# A minibinder for a DUF2344 domain-containing protein

The binder covers a mixed surface of strands, loops and helices on its target, a DUF2344 domain-containing protein from Bacillota. Nonpolar side chains lie there among lysines, histidines, acidic residues and backbone groups open to hydrogen bonding.

Target sequence: MGQVFAVSNYIIKYSKGDSVKYISHLDFVRTFHRAARRGGLLMEYSGGFNPHPVMTIAMPLSVGVTSETEYMKIGFLEDYTEEEIKSRLNAAFPEGLFVIAVKKLTEKEKMFSKINKVVYKTEIECNDSRLFDSDAFLSNKQLLVMKKTKSGEKEADIRPYIYEFEAKKSEKNKIEVKMCLAAGNDYNLKVETVLAAMEKYSEGFEITFSMSHRVKILADDKEIL

Starting binder, 80 residues: MKSPDEVVDLFLHNDEPIPKEEFKKFDKDDIAELFIALMSYLQFLGPDAEDFSGISISKKSIDELFEIYQKITSLILKNQ

Predicted starting complex, target first:
């Protein structure tokens, strides 16, 4: 048995599937905590009057979005092996949560601050996919959208922050888009903003529903794990 | 000098943000690590951190970033 008070830190890569995509952030923490307890993993908690799990999620994931590439940094009170953490969490997780990889941190690392790009796949339902032309959309010199700032609303050009954009029209009313967007310290471009630009720059085109899946998070142009 | 992780741990233990003099010792990557951790914690308390998701750390002065740090820590204390 390791030291009860020795804290070991890890990065966990995990997926969030359809069956858990609508749980709240608080319910996610409760679900994770329950799985760790069932797996015999002793989580580190903060001190003070209101202890909370010591967990850092690398990037927020909107409710309703699925992912194969979430990352968290987490502390445990014992020095578990990476395989112990992975297998014990996966045995206890409900359907829709799955640990893909675990890496033990042996030194301080600035990896989440290096995030600079995120890849999404978005399924779009629309009035008529023929009203959207991806080549015409990407050929605009600027893609101006209204962005709220603390001083009010202003136009922002998002075209430089769309690094990749591939659209496939699967049906008359459906488009699948794979896009690589800026994230991190310089600019953080949301999928919703890109969808709004698609409507703004495509006359008559209306998006009636969308569903997004996060495919990759890149730090210095590489996956964290 | 304390790392961003150490500063977060002390804040969560003591309920006190670090003073400006200590905050100014961080580079912007350290500040980004600090903000990611604090915003993740705030997210678990329930409130959405929408106003903080659009922060361009690289384009802000240290003084502006300290003001944001104070806002994030205050919101955490209000909601715990």
């Amino acid at each position: 048995m390791g030291q009860v008070f020795a804290v070991s830190n890890y990065i966990i890569k995990y997926s969030k599937g359809d069956s858990v995509k609508y749980i709240s952030h608080l319910d996610f923490v409760r679900t994770f905590h329950r799985a760790a307890r069932r797996g015999g993993l002793l989580m580190e908690y903060s001190g003070g009057f209101n202890p909370h799990p010591v967990m850092t999620i690398a990037m927020p994931l909107s409710v309703g979005v699925t992912s194969e590439t979430e990352y968290m940094k987490i502390g445990f009170l014992e020095d578990y092996t990476e395989e112990e953490i992975k297998s014990r969490l996966n045995a206890a997780f409900p359907e829709g949560l799955f640990v893909i990889a675990v890496k033990k941190l042996t030194e301080k690392e600035k990896m989440f601050s290096k995030i600079n790009k995120v890849v999404y796949k978005t399924e779009i339902e629309c009035n008529d996919s023929r009203l959207f032309d991806s080549d015409a959309f990407l050929s605009n010199k600027q893609l101006l959208v209204m962005k709220k700032t603390k001083s009010g609303e202003k136009e922002a050009d998002i075209r430089p922050y769309i690094y990749e954009f591939e659209a496939k029209k699967s049906e008359k009313n459906k488009i699948e888009v794979k896009m690589c967007l800026a994230a991190g310290n310089d600019y953080n471009l949301k999928v919703e903003t890109v969808l709004a630009a698609m409507e703004k720059y495509s006359e008559g085109f209306e998006i009636t529903f969308s569903m997004s899946h996060r495919v990759k998070i890149l730090a210095d142009d590489k996956e964290i794990l | 000098m304390k790392s961003p992780d150490e500063v977060v741990d002390l804040f969560l233990h003591n309920d006190e943000p670090i003073p400006k003099e200590e905050f100014k010792k961080f580079d912007k990557d350290d500040i980004a690590e600090l903000f990611i951790a604090l915003m993740s914690y705030l997210q678990f308390l329930g409130p959405d951190a929408e106003d903080f998701s659009g922060i361009s750390i690289s384009k802000k002065s240290i003084d502006e970033l300290f003001e944001i740090y104070q806002k994030i820590t205050s919101l955490i204390l209000k909601n715990q």

The binder's third helix runs from target residues K110 to K114, past T56 and I57, to H25 and V29. Its first helix faces target E44, S46, G47 and K73, while a loop lies against target N185 and D186.

All structures and outcomes here are computed rather than measured, with each effect judged by how the predicted interfaces compare. Every step alters the working design, the best so far, and its changes carry forward only if the variant scores above that design.

Step 1. A32G and E33Q, both in the third helix, together score below the working design. Binder A32 rests against target S113 and N185, which glycine hardly reaches. Binder E33 hydrogen-bonds to the backbone of target M111, F112 and S113 and to the S113 side chain; glutamine trades these bonds for one to the target E109 backbone. The salt bridge from binder D30 to target K110 also goes. Glycine tends to loosen helices and glutamine lacks glutamate's charge, so either change may contribute.

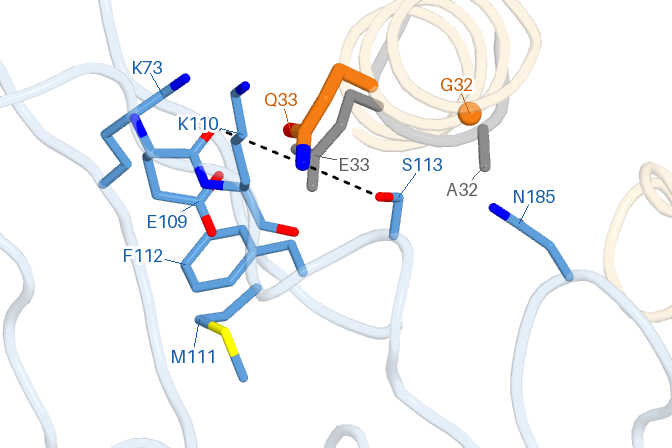
E33Q and A32G near target E109 to S113 and N185, with old side chains gray, new ones orange and target residues blue. These views use one predicted model apiece and draw its polar contacts as dashes; the text follows the consensus of the predictions, so the two can differ.

Step 2. A32N alone scores below the working design. Asparagine keeps alanine's contact with target S113 and N185 and adds hydrogen bonds to both. In the binder loop, however, the backbone bond to target N185 passes from I57 to I55. The larger side chain may unsettle a close fit, costing more than its new bonds return.

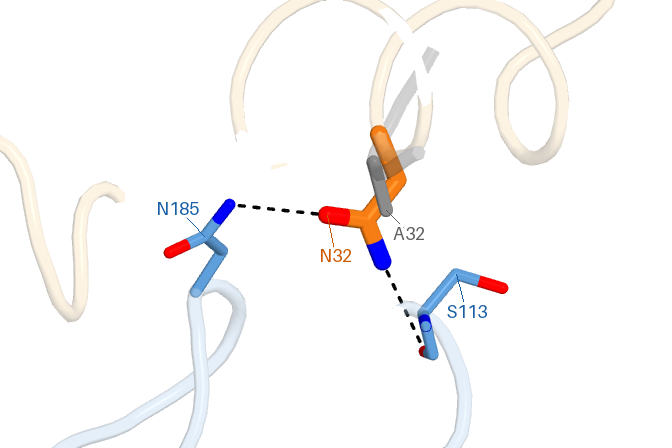
A32N beside target S113 and N185.

Step 3. With E33R in the third helix and S58Q in the loop, the variant scores far below the working design. The original residues hydrogen-bond to the target's M111 to S113 stretch and to its D186, respectively. The variant cannot be placed reliably, so its contacts are unknown. Arginine plausibly suits these lysine-rich surroundings poorly, but its effect cannot be separated from that of S58Q.

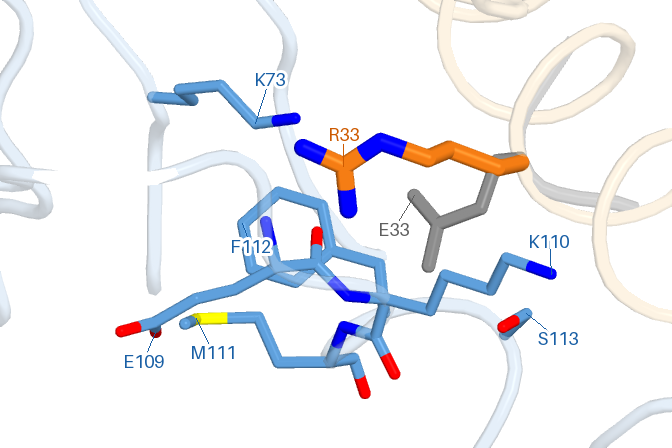
E33R, laid onto the earlier design's pose, with target K73 and E109 to S113.

Step 4. The third-helix pair A32L and L45S scores far below the working design. Beforehand, binder A32 sits against target S113 and N185, and binder L45 only grazes target H52. No dependable arrangement is predicted afterward. Crowding by leucine at position 32 would agree with step 2, although serine may also weaken the helix.

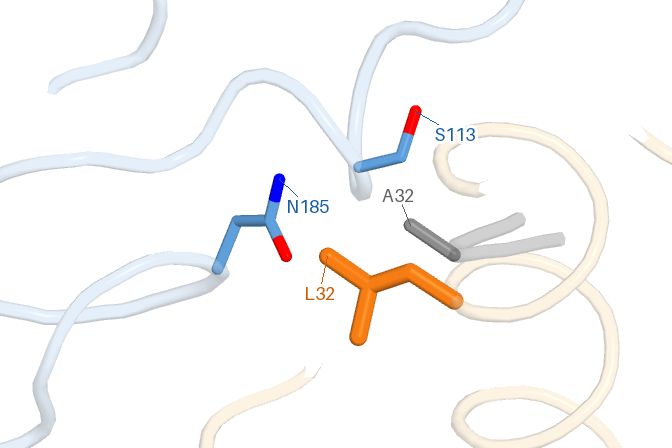
A32L with target S113 and N185.

Step 5. D9R, in the first helix, scores above the working design and is kept. The binder's aspartate holds a negative charge close to that of target E44. Arginine instead lies along E44, forms a salt bridge with it and hydrogen-bonds to target N9. Nearby, binder H13 gains a bond to target E44, and binder L12 gains contacts with target G47 and V54. Turning repulsion into attraction is the likely reason for the gain.

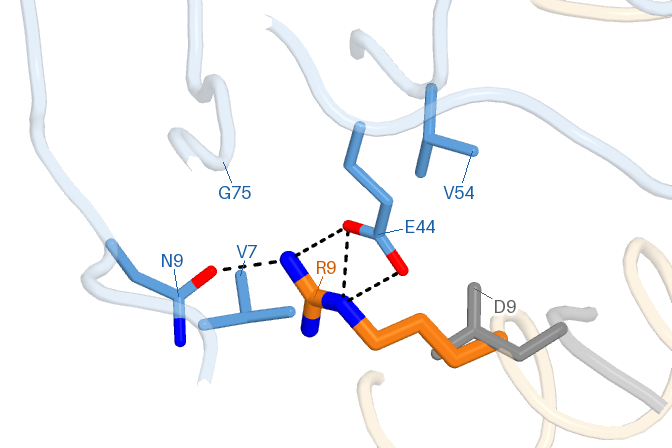
D9R among target V7, N9, E44, V54 and G75.

Step 6. Combining D5R in the first helix with Y41F in the third gives a variant that scores far below the working design. Binder D5 pairs with target K73; arginine gives up that salt bridge and bonds to target N9. Phenylalanine still touches target H52 but lacks the hydroxyl through which tyrosine bonds to target S46 and H52. Both changes remove polar interactions, and this step does not separate them.

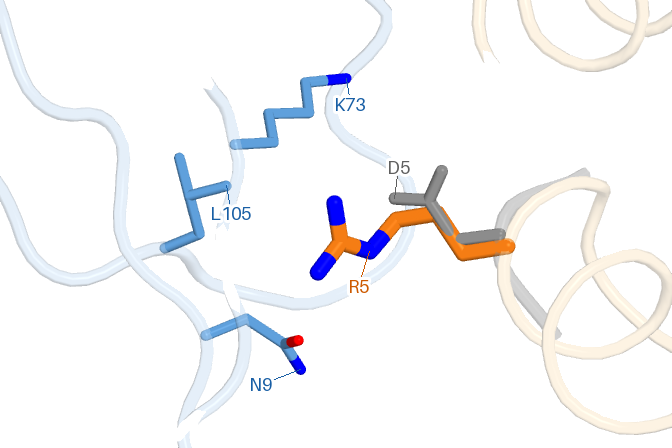
D5R near target N9, K73 and L105.

Step 7. D5Y with D30Q scores far below the working design. The two binder aspartates, in the first and third helices, form salt bridges with target K73 and K110, respectively. The variant's position on the target is too uncertain to show new contacts. Removing two acids that face lysines is a reasonable explanation, with the share of each unknown.

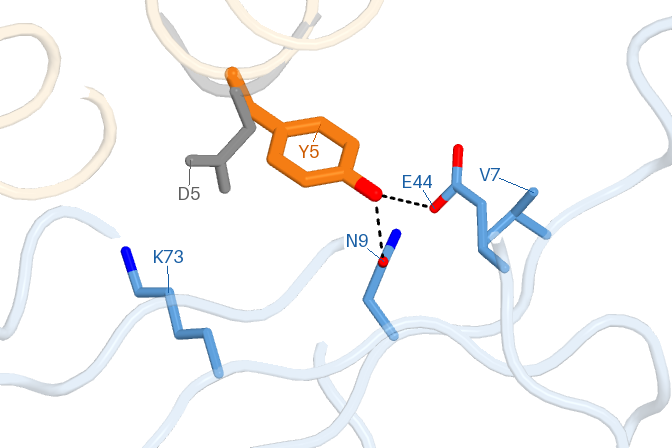
D5Y with target V7, N9, E44 and K73.

Step 8. Q43M and F44N, neighbors in the third helix, score above the working design, and both carry forward. Methionine keeps glutamine's contact with target H25 and also reaches target P60, a suitable partner for a flexible nonpolar chain. Phenylalanine lies against target V29, M55 and I57; asparagine retains the V29 contact and hydrogen-bonds to target H25 and the M55 backbone. A patch that looks nonpolar thus offers polar partners too. The swap may match them better, though neither change is tested alone.

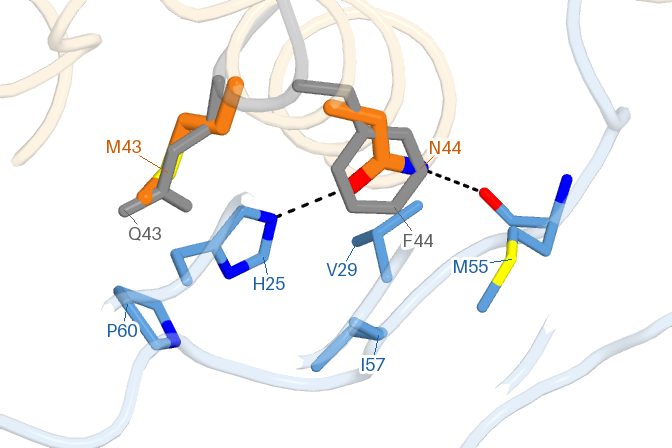
F44N and Q43M beside target H25, V29, M55, I57 and P60.

Step 9. E33S and the loop change I55S score about level with the working design, so neither is adopted. Binder E33 by now also forms a salt bridge with target K73, and serine reduces its whole network to a bond with target S113. Binder D27 and D30 lose their bridges to target K110, while position 55 stays marginal. The contacts do not explain why so much loss costs so little.

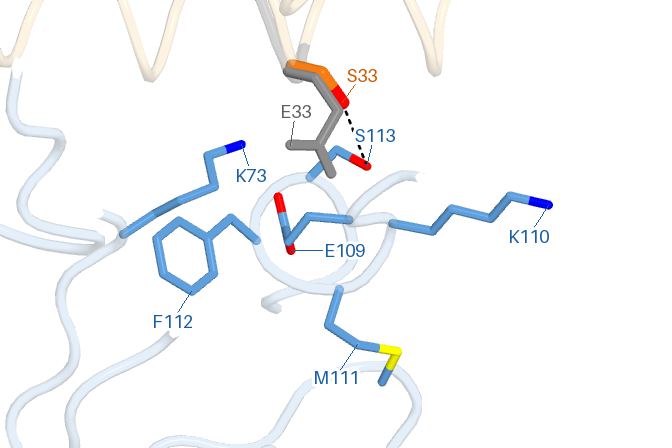
E33S with target K73 and E109 to S113.

Step 10. L45P, in the third helix, scores below the working design. Leucine now leans on target H52, whereas proline finds no lasting partner. The first helix also alters its contacts, with binder L12 losing target V54 and its backbone bond to target G47. Proline cannot donate a helical hydrogen bond, so distortion may add to the lost packing.

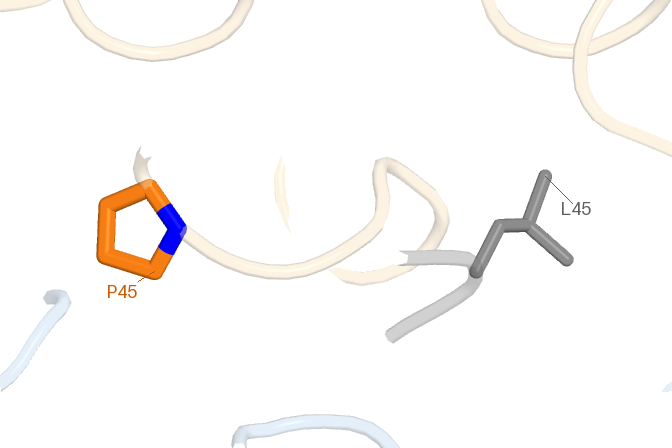
L45P, with the old binder laid onto the new pose and no target residue near enough to draw.

Step 11. A variant with I36V and Y41F, both in the third helix, scores about the same as the working design. Valine keeps isoleucine's contact with target F112 and adds S113, although binder A32 loses its packing. Phenylalanine stays against target S46 and H52 without tyrosine's bond to S46. The hydroxyl appears dispensable here, which points toward D5R as the trouble in step 6 without proving it.

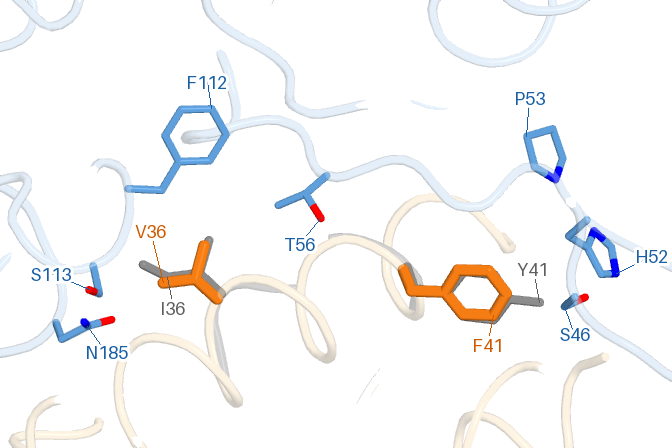
I36V and Y41F with target residues including S46, H52, F112 and S113.

Step 12. D29S in the third helix and I57Q in the loop score below the working design. Serine replaces a salt bridge to target K114 with a hydrogen bond to target K110. Glutamine only brushes target N185 and D186, where isoleucine supplies packing and a backbone bond, and binder S56 loses its bond to D186. Either the missing charge or the looser loop could account for the decline.

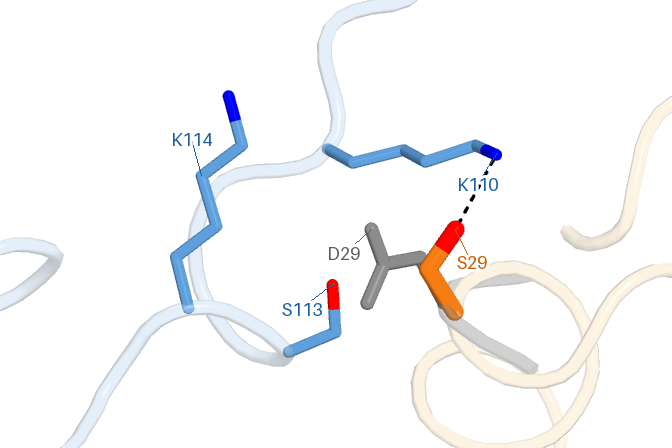
D29S near target K110, S113 and K114.

Step 13. S3T, near the binder's amino terminus, scores on a par with the working design. Serine touches target K108, while threonine makes no persistent contact. That peripheral interaction seems to contribute little.

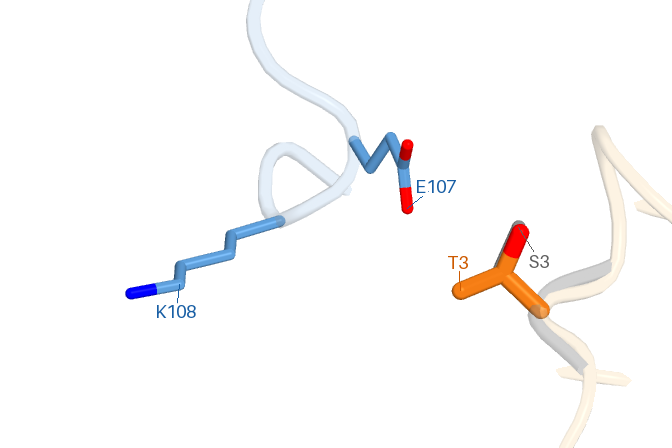
S3T beside target E107 and K108.

Step 14. Together, A37Q and S40A in the middle of the third helix score far below the working design. Position 37 scarcely meets the target with either side chain. At position 40, alanine preserves the contact with target T56 but cannot make serine's hydrogen bond to the target I57 backbone. Binder E33 also loses its bonds to target M111 and F112. Covering a backbone group while removing its partner may be costly, though glutamine's bulk could matter too.

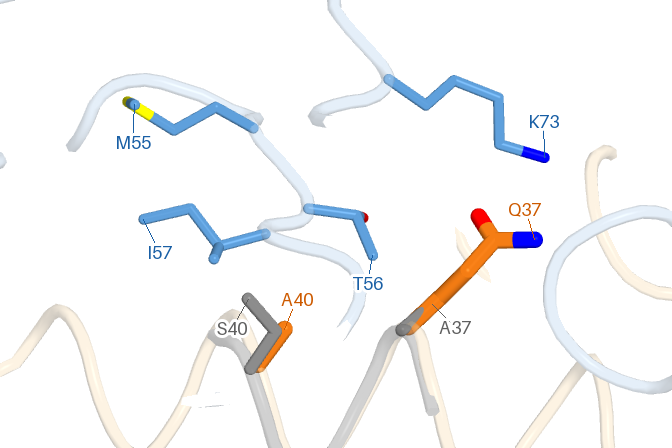
S40A and A37Q with target M55, T56, I57 and K73.

Step 15. After L12V in the first helix, the variant scores roughly even with the working design. Side-chain contact moves from target V54 to target S46, and the backbone-to-backbone bond with target G47 survives. That bond needs no particular side chain, which may explain the tolerance.

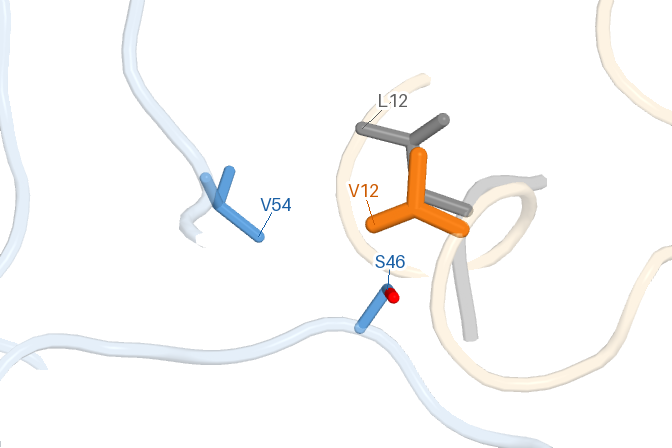
L12V near target S46 and V54.

Step 16. D29Y and the loop change E50D score far below the working design. Binder D29 and E50 form salt bridges with target K114 and K190, respectively, and neither replacement holds a contact. The binder shifts, and its S56 loses the bond to target D186. Tyrosine removes a charge, while aspartate keeps one on a shorter arm, so both charge and reach may matter.

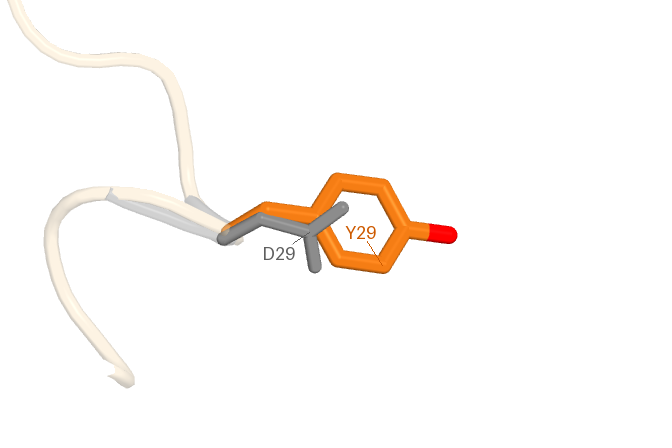
D29Y, with the old binder laid onto the new pose and no target residue within drawing range.

Step 17. H13L in the first helix, paired with E33S, scores far below the working design. Histidine hydrogen-bonds to target E44 and the target Y45 backbone, which leucine's side chain cannot do. Serine again keeps only a bond to target S113, and the bridges to target K110 again disappear. Since E33S is tolerated in step 9, suspicion falls on H13L, alone or through the weakening of two sites at once.

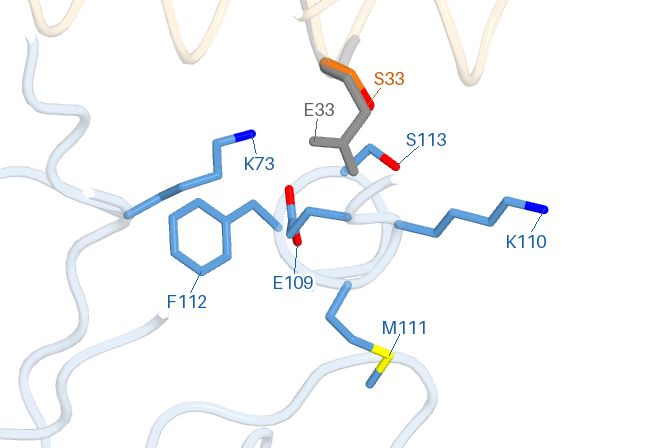
E33S shown against target K73 and E109 to S113.

Step 18. The loop change G54N scores much the same as the working design. Neither residue engages the target consistently, and binder S56 merely moves its hydrogen bond from the side chain of target D186 to the backbone. Position 54 appears to play little part in recognition.

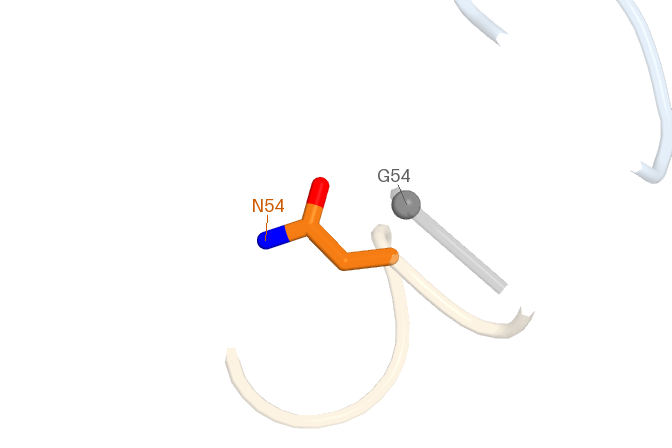
G54N, with no target residue close enough to show.

The best design overall emerges from step 8. It carries D9R, Q43M and F44N, scores far above the starting design and has a confidently predicted interface.

Final binder: MKSPDEVVRLFLHNDEPIPKEEFKKFDKDDIAELFIALMSYLMNLGPDAEDFSGISISKKSIDELFEIYQKITSLILKNQ

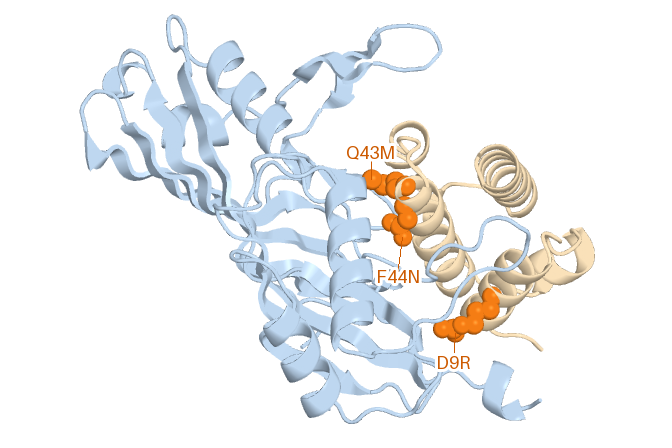
The whole final complex, with the target pale blue, the binder pale orange and side chains that differ from the start as orange spheres.

The predictions favor a binder that matches the target's charges locally. The clearest case is arginine at binder position 9, opposite target E44, with binder H13 adding hydrogen bonds alongside. Elsewhere they favor acids: binder D5 facing target K73, D27 and D30 facing K110, D29 facing K114 and E50 facing K190. The case for these acids rests on contacts and paired changes, so it is less direct.

Along the binder's third helix, the favored pattern is a small alanine at 32, a serine at 40 that bonds to target backbone, methionine and asparagine together at 43 and 44 beside target H25, and leucine at 45 against target H52. Glutamate at 33 is richly connected, though serine passes in one pairing. Binder loop residues 56 to 58, with isoleucine in the middle, hold target N185 and D186. There is latitude for valine at binder positions 12 and 36, phenylalanine at 41, threonine at 3 and asparagine at 54.

The predictions argue most directly against aspartate at binder position 9, asparagine at 32 and proline at 45. The paired changes add caution about glycine or leucine at 32, glutamine or arginine at 33, removing or shortening the acids that face lysines, and placing nonpolar side chains at 13 and 40, where polar ones bond to the target's backbone.